This site asks a binder to do two jobs at once. Part of it is greasy: Val11, Ala12, Pro13 and Val15 on one loop of the target, with Leu74 and Val76 nearby, offer a surface that rewards buried hydrophobic side chains. Beside it runs a polar loop, Asp77 to Asn81, whose backbone needs hydrogen-bonding partners and whose acidic side chains bring negative charge. The target is an NADH-flavin reductase from Betaproteobacteria, an enzyme that uses NADH to reduce flavins; the chain shown may be one domain of it. The binder is a nanobody. In this document, structures and binding effects alike are inferred by computation, not observed in experiments.

Target sequence: MVVGGAGSLEVAPGVQLVDTPEFPEQWKASALGAREALNLLRAETELNWTLLSPSAMLQPGQRTGQFRLGKDQLLVDAEGNSHISVEDYAVAMIDELEKGEHPRSRFTVGY
Starting nanobody sequence: QVQLVESGGGLVQPGRSLRLSCAASGYDDYFDYMAWYRQAPGKQRELVASIFGNFFTLYADSVKGRFTISRDNGKNTVYLQMNSLKPEDTAVYYCNVDFDDYWGQGTQVTVSS

Co-folded model of the target and the binder:
Amino acid sequence: MVVGGAGSLEVAPGVQLVDTPEFPEQWKASALGAREALNLLRAETELNWTLLSPSAMLQPGQRTGQFRLGKDQLLVDAEGNSHISVEDYAVAMIDELEKGEHPRSRFTVGY
Amino acid sequence: QVQLVESGGGLVQPGRSLRLSCAASGYDDYFDYMAWYRQAPGKQRELVASIFGNFFTLYADSVKGRFTISRDNGKNTVYLQMNSLKPEDTAVYYCNVDFDDYWGQGTQVTVSS
């Protein structure tokens, strides 16, 4: 199980979050590194990897147990914001360790 | 199950405006991604504008400054305000939500004298 970044999640077909003008410059190098790590994992043929990308905002909050899962598209809530608490990110990670529903793939979590 | 209904197309003179609407039905939630595409005769379908969440909009270069995409999540509806229309904007305009998953049947926009 790998902790991913949100930068490689799409916000339009073929357009990743890290490649938008709105993406903060100070985090761009880290986000590009995380994208390259995902690209390397996708070429992996031996390891049974899974990568969980957070929403754009990952912050301490509450453990609610109420969240959505996605694949390669950034998730946004009803107000149009992309966020998930650290506590619920951890719940999603443990759920996947128990269920194994995303073998050799990246998934994401958000409200 | 999900149905998208476009409206607001028509025949207009160059320089005029139209407002397209697309209402989604058969879905009780909201869409993260909503977009307008267009296809002119003999051309491939192209992105006109997209809106993701409340923080990212994307426009084709040919429509920047003239077209504005917006959405009303309470009505599950996306809009395209088309100002300063040109004959080159003539096309069938398609509503798209959820990336490639759902498409409307299209509405014709014709800009001609």

Residues are numbered sequentially along each chain, not by an antibody scheme. In the starting model, CDR2 supplies much of the greasy contact: Phe52 lies against target Val11, Leu74 and Val76, Phe55 against Leu74 and Val76, and Phe56 against Val11, Val15 and Thr20. Phe99 in CDR3 covers Glu10 to Pro13 and Gln73, while Tyr33 in CDR1 touches Ala12 and Pro13. On the polar side, Tyr30 and Asn54 hydrogen-bond to the target's backbone, and Asp32 forms a salt bridge with target Arg68. Each trial below is compared with the parent, meaning the best design so far.

Trial 1 combines Asp32→Asn in CDR1 with Asn54→Arg in CDR2. Predicted affinity stays about level, and the parent is kept. Asn32 still touches target Val76 but loses the salt bridge to Arg68, as expected once the charge is gone. Arg54 rests on Glu79 and Gly80 and keeps the backbone pairing with Gly80, but gives up the side-chain hydrogen bonds to Glu79's backbone and to Asn81. Thr57 gains a backbone hydrogen bond to Glu22, so losses and gains may roughly cancel.

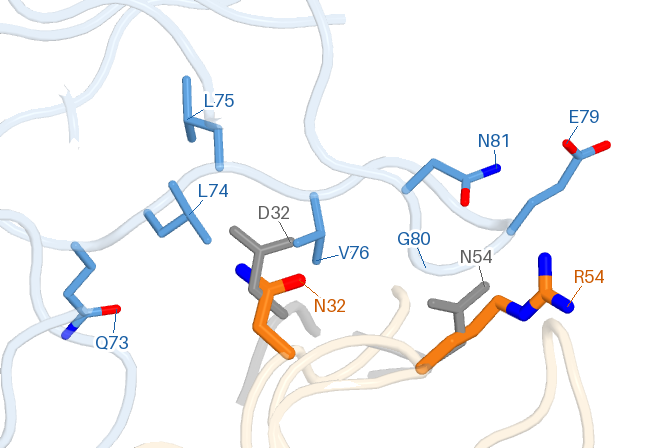
Asp32→Asn and Asn54→Arg, with the old side chains gray, the new ones orange and target residues, including Val76, Glu79 and Gly80, blue. Dashes in these pictures mark polar contacts in a single prediction; the description keeps to bonds found in a majority of the models.

Trial 2 changes two neighbors in CDR2, Phe55→Ile and Phe56→Tyr. The pair ranks higher than the parent and is carried forward. Ile55 keeps its contact with target Leu74 but loses Val76. Tyr56 holds on to Val11, Val15 and Thr20 and adds Ala12, perhaps because it keeps the aromatic ring of Phe. The two mutations arrive together, so neither can claim the gain.

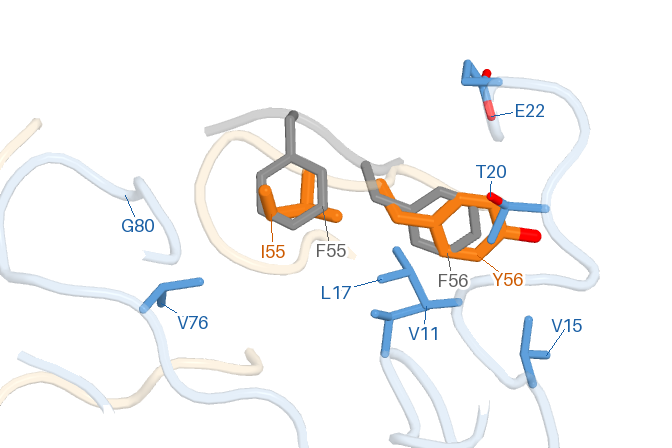
Phe55→Ile and Phe56→Tyr, near target residues Val11, Val15, Thr20 and Val76.

Trial 3 tests Phe52→Asn, in the middle of the greasy CDR2 contact. The modelled interaction gets weaker, and the parent stays. Phe52 covers target Val11, Leu74 and Val76; Asn52 reaches only Val11, though its side chain also hydrogen-bonds to that residue's backbone. A small polar group probably cannot replace the lost hydrophobic cover. Neighbors shift too, with Ile55 losing Leu74 and Tyr56 trading Val15 and Thr20 for Leu17 and Leu74.

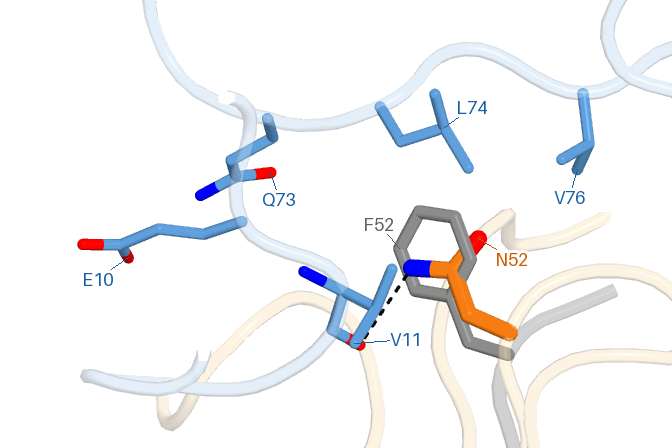
Phe52→Asn, beside target residues Val11, Leu74 and Val76.

Trial 4 makes one CDR3 mutation, Phe99→Leu. It falls far behind the parent in the prediction and is dropped. Phe99 spans target Glu10, Ala12, Pro13 and Gln73. With Leu99 the model finds no placement it trusts, so there are no new contacts to compare. Leucine is still hydrophobic but smaller and without a ring, which may leave this stretch poorly covered.

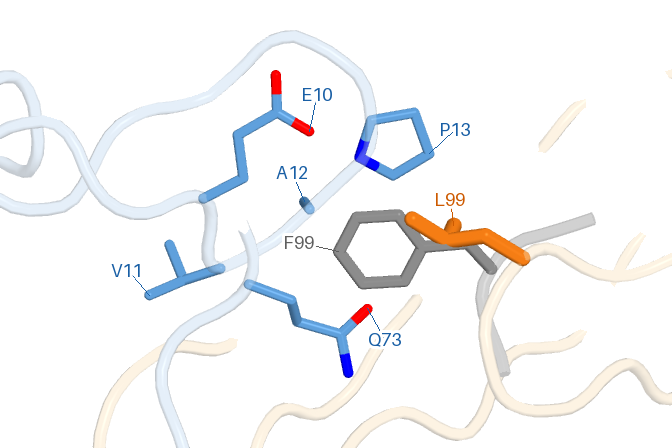
Phe99→Leu, with target residues Glu10, Ala12, Pro13 and Gln73.

Trial 5 turns to CDR1 with Tyr33→Ile. Predicted affinity drops sharply, and the parent stands. Tyr33 lies against target Ala12 and Pro13, next to the area Phe99 covers. Ile33 gives no reliable modelled placement. The likely loss is the aromatic ring, since isoleucine is hydrophobic too.

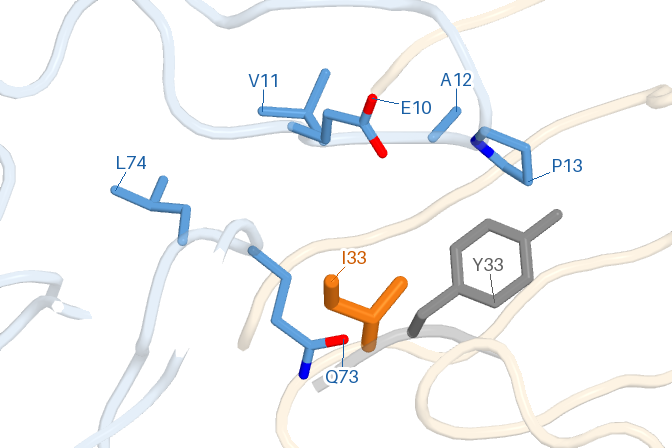
Tyr33→Ile, facing target residues Ala12 and Pro13.

Trial 6 tries Ser50→Tyr at the start of CDR2. This ranks far lower than the parent and goes no further. Ser50 makes only slight contact with target Ala12, so it contributes little itself. The model cannot settle Tyr50 against the target, and the plausible reason is size: a large side chain may not fit where a small one sits.

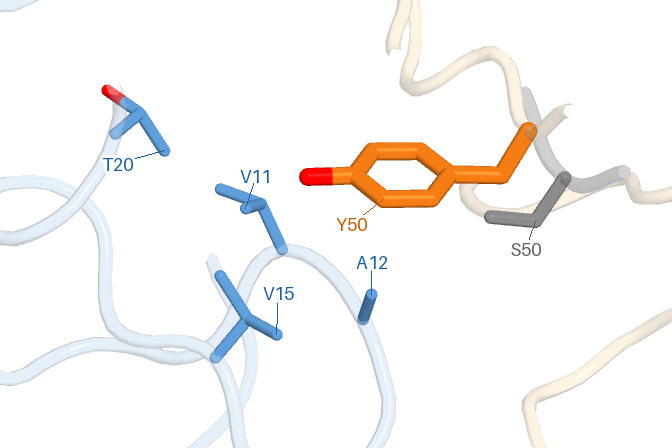
Ser50→Tyr, with target residues Val11, Ala12 and Val15.

Trial 7 is Gly53→Leu, also in CDR2. The modelled interaction becomes much weaker, and the parent is retained. Gly53 has no side chain and only grazes target Val76 and Gly80. Leu53 yields no dependable placement, so its contacts remain unknown; added bulk in a tight spot is the simplest explanation.

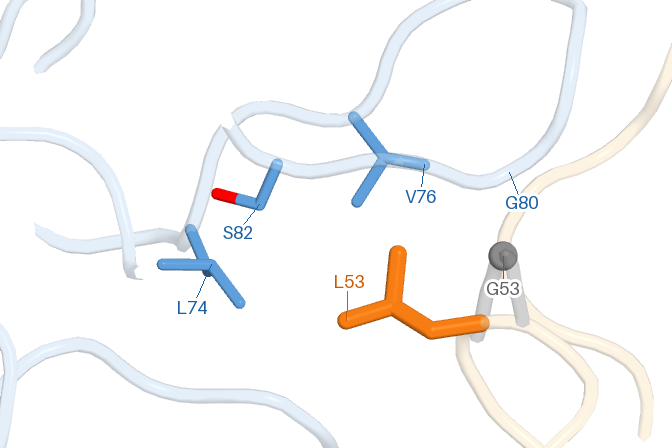
Gly53→Leu, near target residues Val76 and Gly80.

Trial 8 returns to position 52 with Phe52→Ile. It comes out far behind the parent, which remains in place. The parent's Phe52 touches Val11, Leu74 and Val76 on the target, whereas Ile52 leaves the model without a trustworthy arrangement. As isoleucine is itself greasy, hydrophobicity alone seems not to be enough here; the size or flatness of the ring may matter.

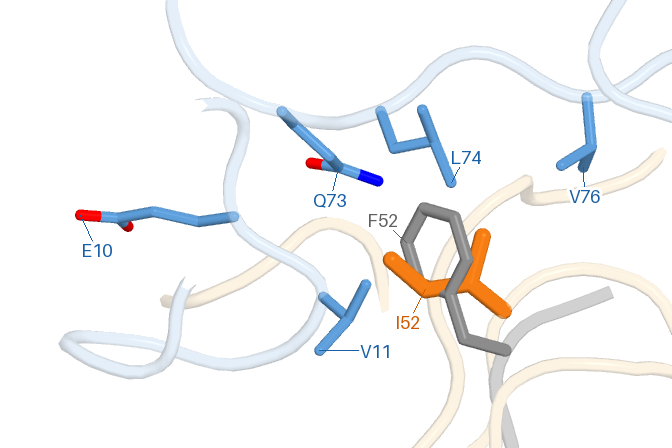
Phe52→Ile, beside target residues Val11, Leu74 and Val76.

Trial 9 places a negative charge in CDR1 with Tyr30→Glu. Predicted affinity is essentially unchanged, so the parent is not replaced. In the parent, Tyr30 touches only target Ala78, and Glu30 merely grazes it. With so little contact to lose, a small effect is unsurprising.

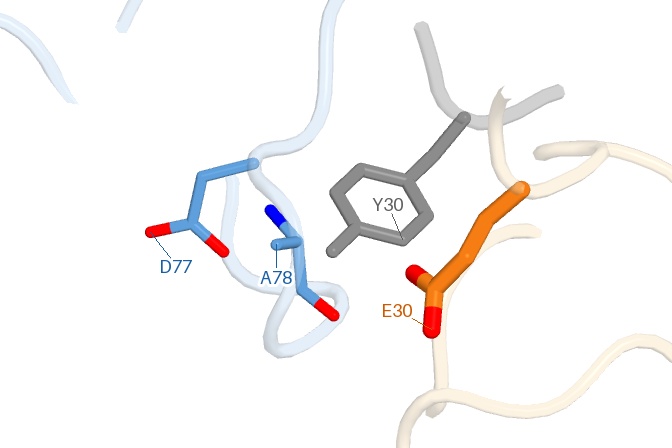
Tyr30→Glu, next to target residues Asp77 and Ala78.

Trial 10 makes the smallest possible addition at position 53, Gly53→Ala. The variant ranks lower than the parent and is set aside. Ala53 gains contact with target Val76, but Asn54 loses its backbone pairing with Gly80 and Ile55 loses Leu74. Even one methyl group appears to disturb the neighboring contacts.

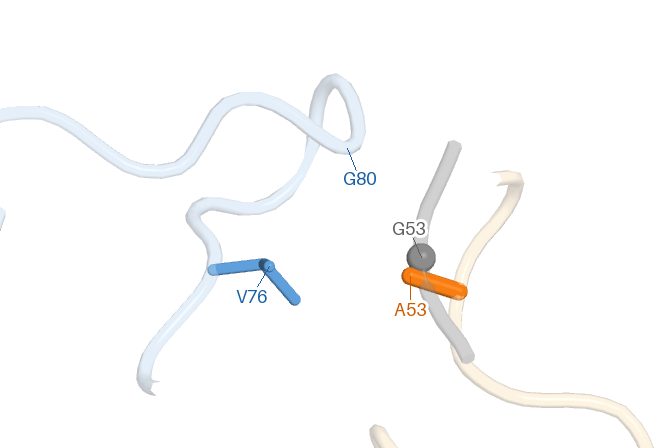
Gly53→Ala, with target residues Val76 and Gly80.

Trial 11 brings three mutations together: Tyr30→His, Asn54→Tyr and Tyr56→Val. The set comes out ahead of the parent and replaces it. His30 hydrogen-bonds to the backbone of target Val76 and Asp77 and touches Asp77 and Ala78. Tyr54 keeps the backbone pairing with Gly80 but loses the side-chain bond to Glu79's backbone. Val56 keeps only Thr20 of Tyr56's contacts, while Thr57 gains hydrogen bonds to Glu22 and Leu58 reaches Val15. The new polar contacts may help, but the trial does not show which mutation matters.

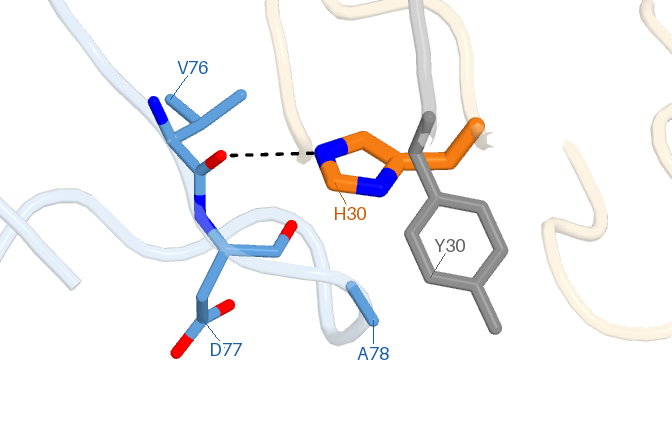
Tyr30→His, near target residues Val76, Asp77 and Ala78.

Trial 12 tests Tyr54→Asn alone, restoring the starting residue at that position. Predicted affinity increases, and the mutation is carried forward. Asn54 keeps the backbone pairing with target Gly80 and regains the side-chain hydrogen bond to Glu79's backbone, though it no longer touches Glu79 otherwise. Asn73 loses its bond to Ala78's backbone. A compact polar side chain probably suits this exposed backbone better than a bulky ring.

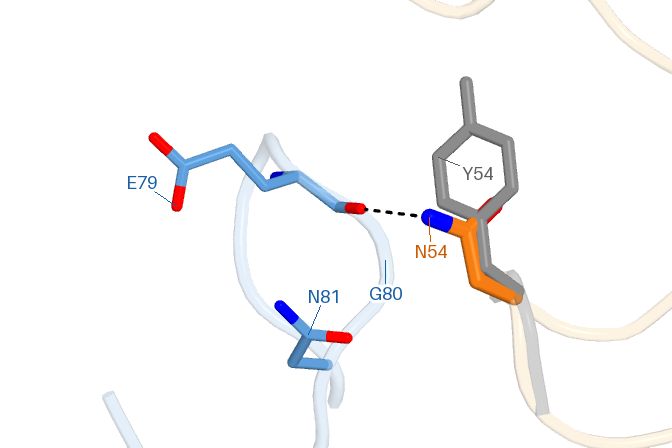
Tyr54→Asn, at target residues Glu79, Gly80 and Asn81.

Trial 13 puts a polar side chain at position 53 with Gly53→Asn. It ranks far below the parent, which is kept. Asn53 does gain contact with target Val76, but Asn54 loses its hydrogen bond to Glu79's backbone, His30 loses the one to Asp77's backbone, and Asp32 moves off Val76. The added side chain likely costs more in its surroundings than it gives.

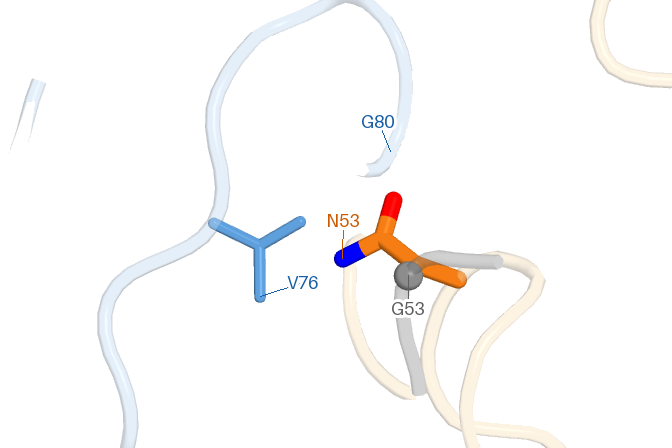
Gly53→Asn, with target residues Val76 and Gly80.

Trial 14 joins Tyr33→Lys in CDR1 to Val56→Phe and Leu58→Phe in CDR2. Together they make the modelled interaction much weaker, and the parent holds. It has Tyr33 on target Ala12 and Pro13, Val56 on Val11 and Thr20, and Leu58 on Val15. None of the three replacements is placed with confidence. Swapping an aromatic ring for a charge on a greasy surface is a plausible problem, but the trial cannot separate it from the two added rings.

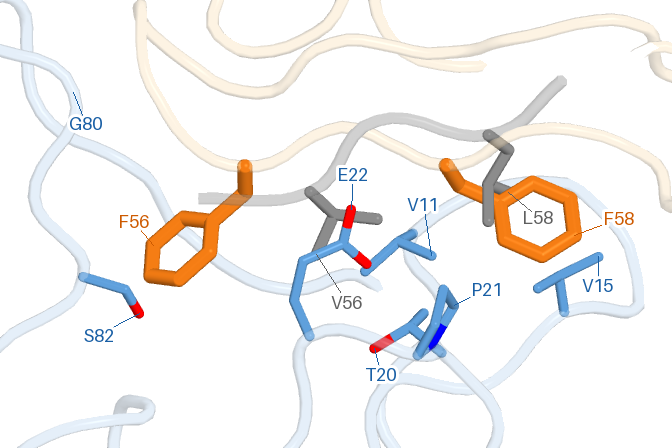
Val56→Phe and Leu58→Phe, near target residues Val11, Val15 and Thr20.

Trial 15 pairs Gly53→Ala with Phe99→Trp. The double mutant comes out behind the parent and is not adopted. Trp99 keeps every target contact of Phe99, from Glu10 to Pro13 and Gln73, and adds a hydrogen bond to Gln73. Meanwhile Ala53 touches Val76 and Gly80, and Asn54 loses all its listed contacts with Glu79 and Gly80. Those losses may outweigh the gain, although Trp99 is not tested alone.

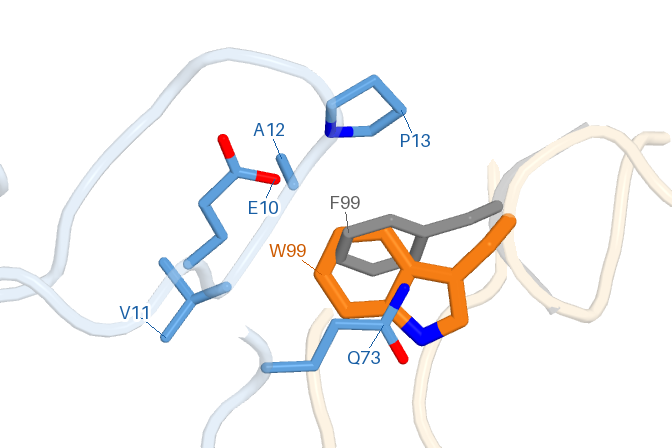
Phe99→Trp, with target residues Glu10, Val11, Pro13 and Gln73.

Trial 16 is a single CDR1 mutation, Asp32→Ser. It ranks higher than the parent and takes its place. Asp32 touches target Val76 in that parent, without the salt bridge of the starting model; Ser32 only skims Gln73 and Val76. The contacts do not explain the improvement.

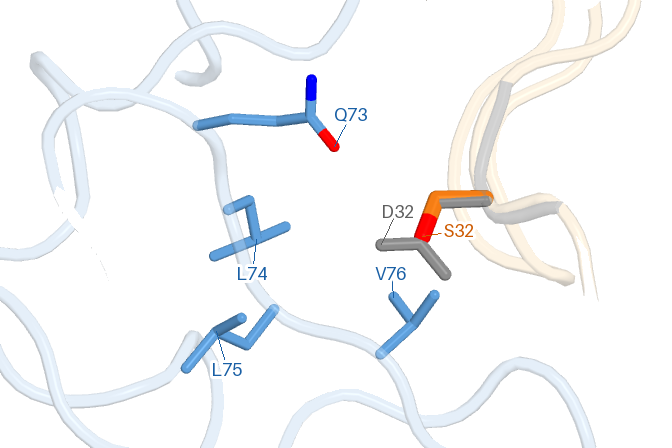
Asp32→Ser, near target residues Gln73 and Val76.

Trial 17 combines Phe52→Asn in CDR2 with Asp98→Glu and Phe99→Leu in CDR3. Predicted affinity decreases, and the parent remains. Asn52 hydrogen-bonds to target Val11's backbone but loses Gln73, Leu74 and Val76. Leu99 keeps only Ala12 and Gln73. Glu98 gains a hydrogen bond to Gln73, and His30 gains bonds to Arg68 and Ala78's backbone, while Thr57 loses its backbone bond to Glu22. The new polar contacts apparently do not make up for the lost greasy cover, though the three effects cannot be separated.

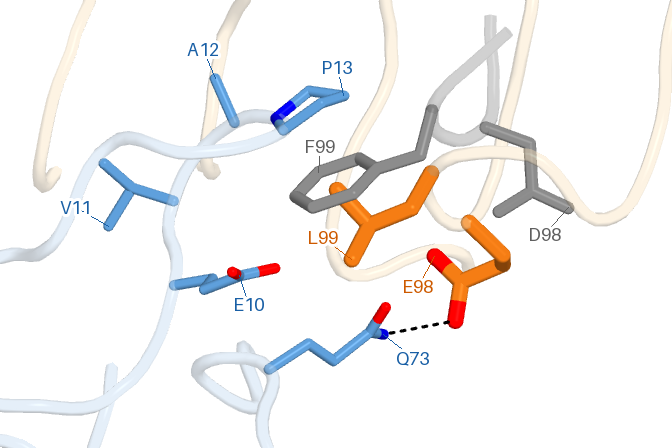
Asp98→Glu and Phe99→Leu, with target residues Glu10, Val11, Ala12 and Gln73.

The best design overall is therefore the one from trial 16. It differs from the start by Tyr30→His, Asp32→Ser, Phe55→Ile and Phe56→Val, and its predicted affinity is far higher.

Best nanobody sequence: QVQLVESGGGLVQPGRSLRLSCAASGYDDHFSYMAWYRQAPGKQRELVASIFGNIVTLYADSVKGRFTISRDNGKNTVYLQMNSLKPEDTAVYYCNVDFDDYWGQGTQVTVSS

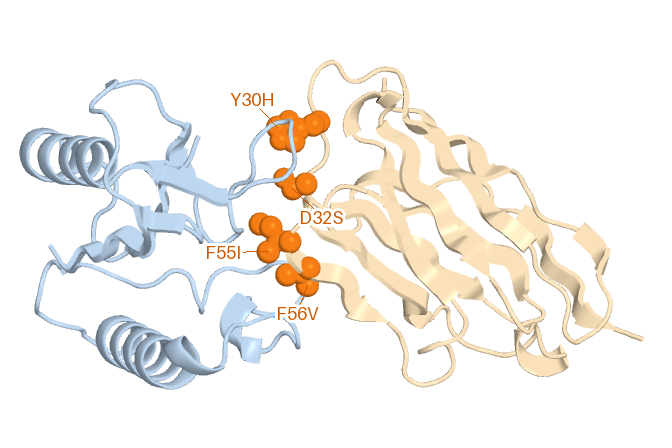
The whole complex, target pale blue and nanobody pale orange, with the side chains that differ from the start as orange spheres.

What the predictions favor is a firm aromatic core with a compact polar edge. Phe52 and Phe99 carry the greasy contact with target Val11, Ala12, Pro13, Leu74 and Val76, and every smaller replacement tried at either position ranks lower, alone or in combination. Tyr33 belongs to the same core: isoleucine fails there in the prediction, and lysine does so in company. Trp99 remains open, because it is tried only alongside Ala53.

Position 53 is best left as glycine, since alanine, asparagine and leucine all rank lower. Position 50 also seems to want a small residue, on the evidence of one tyrosine. At position 54, asparagine suits the backbone of Glu79 and Gly80 better than tyrosine does, while arginine, tested with another mutation, makes no clear difference.

The edges are more tolerant. His30 can bond to the backbone of Val76 and Asp77, but its benefit is not isolated, and glutamate there is neutral in an earlier parent. Serine is favored at position 32 for reasons the contacts leave unclear. Ile55 and Val56 both arrive within winning groups, so they are reasonable choices rather than proven ones. Thr57, bonding to Glu22, and Leu58, touching Val15 and Thr20, complete the modelled interface. The main things to avoid are bulk at position 53 and the loss of aromatic rings at positions 33, 52 and 99.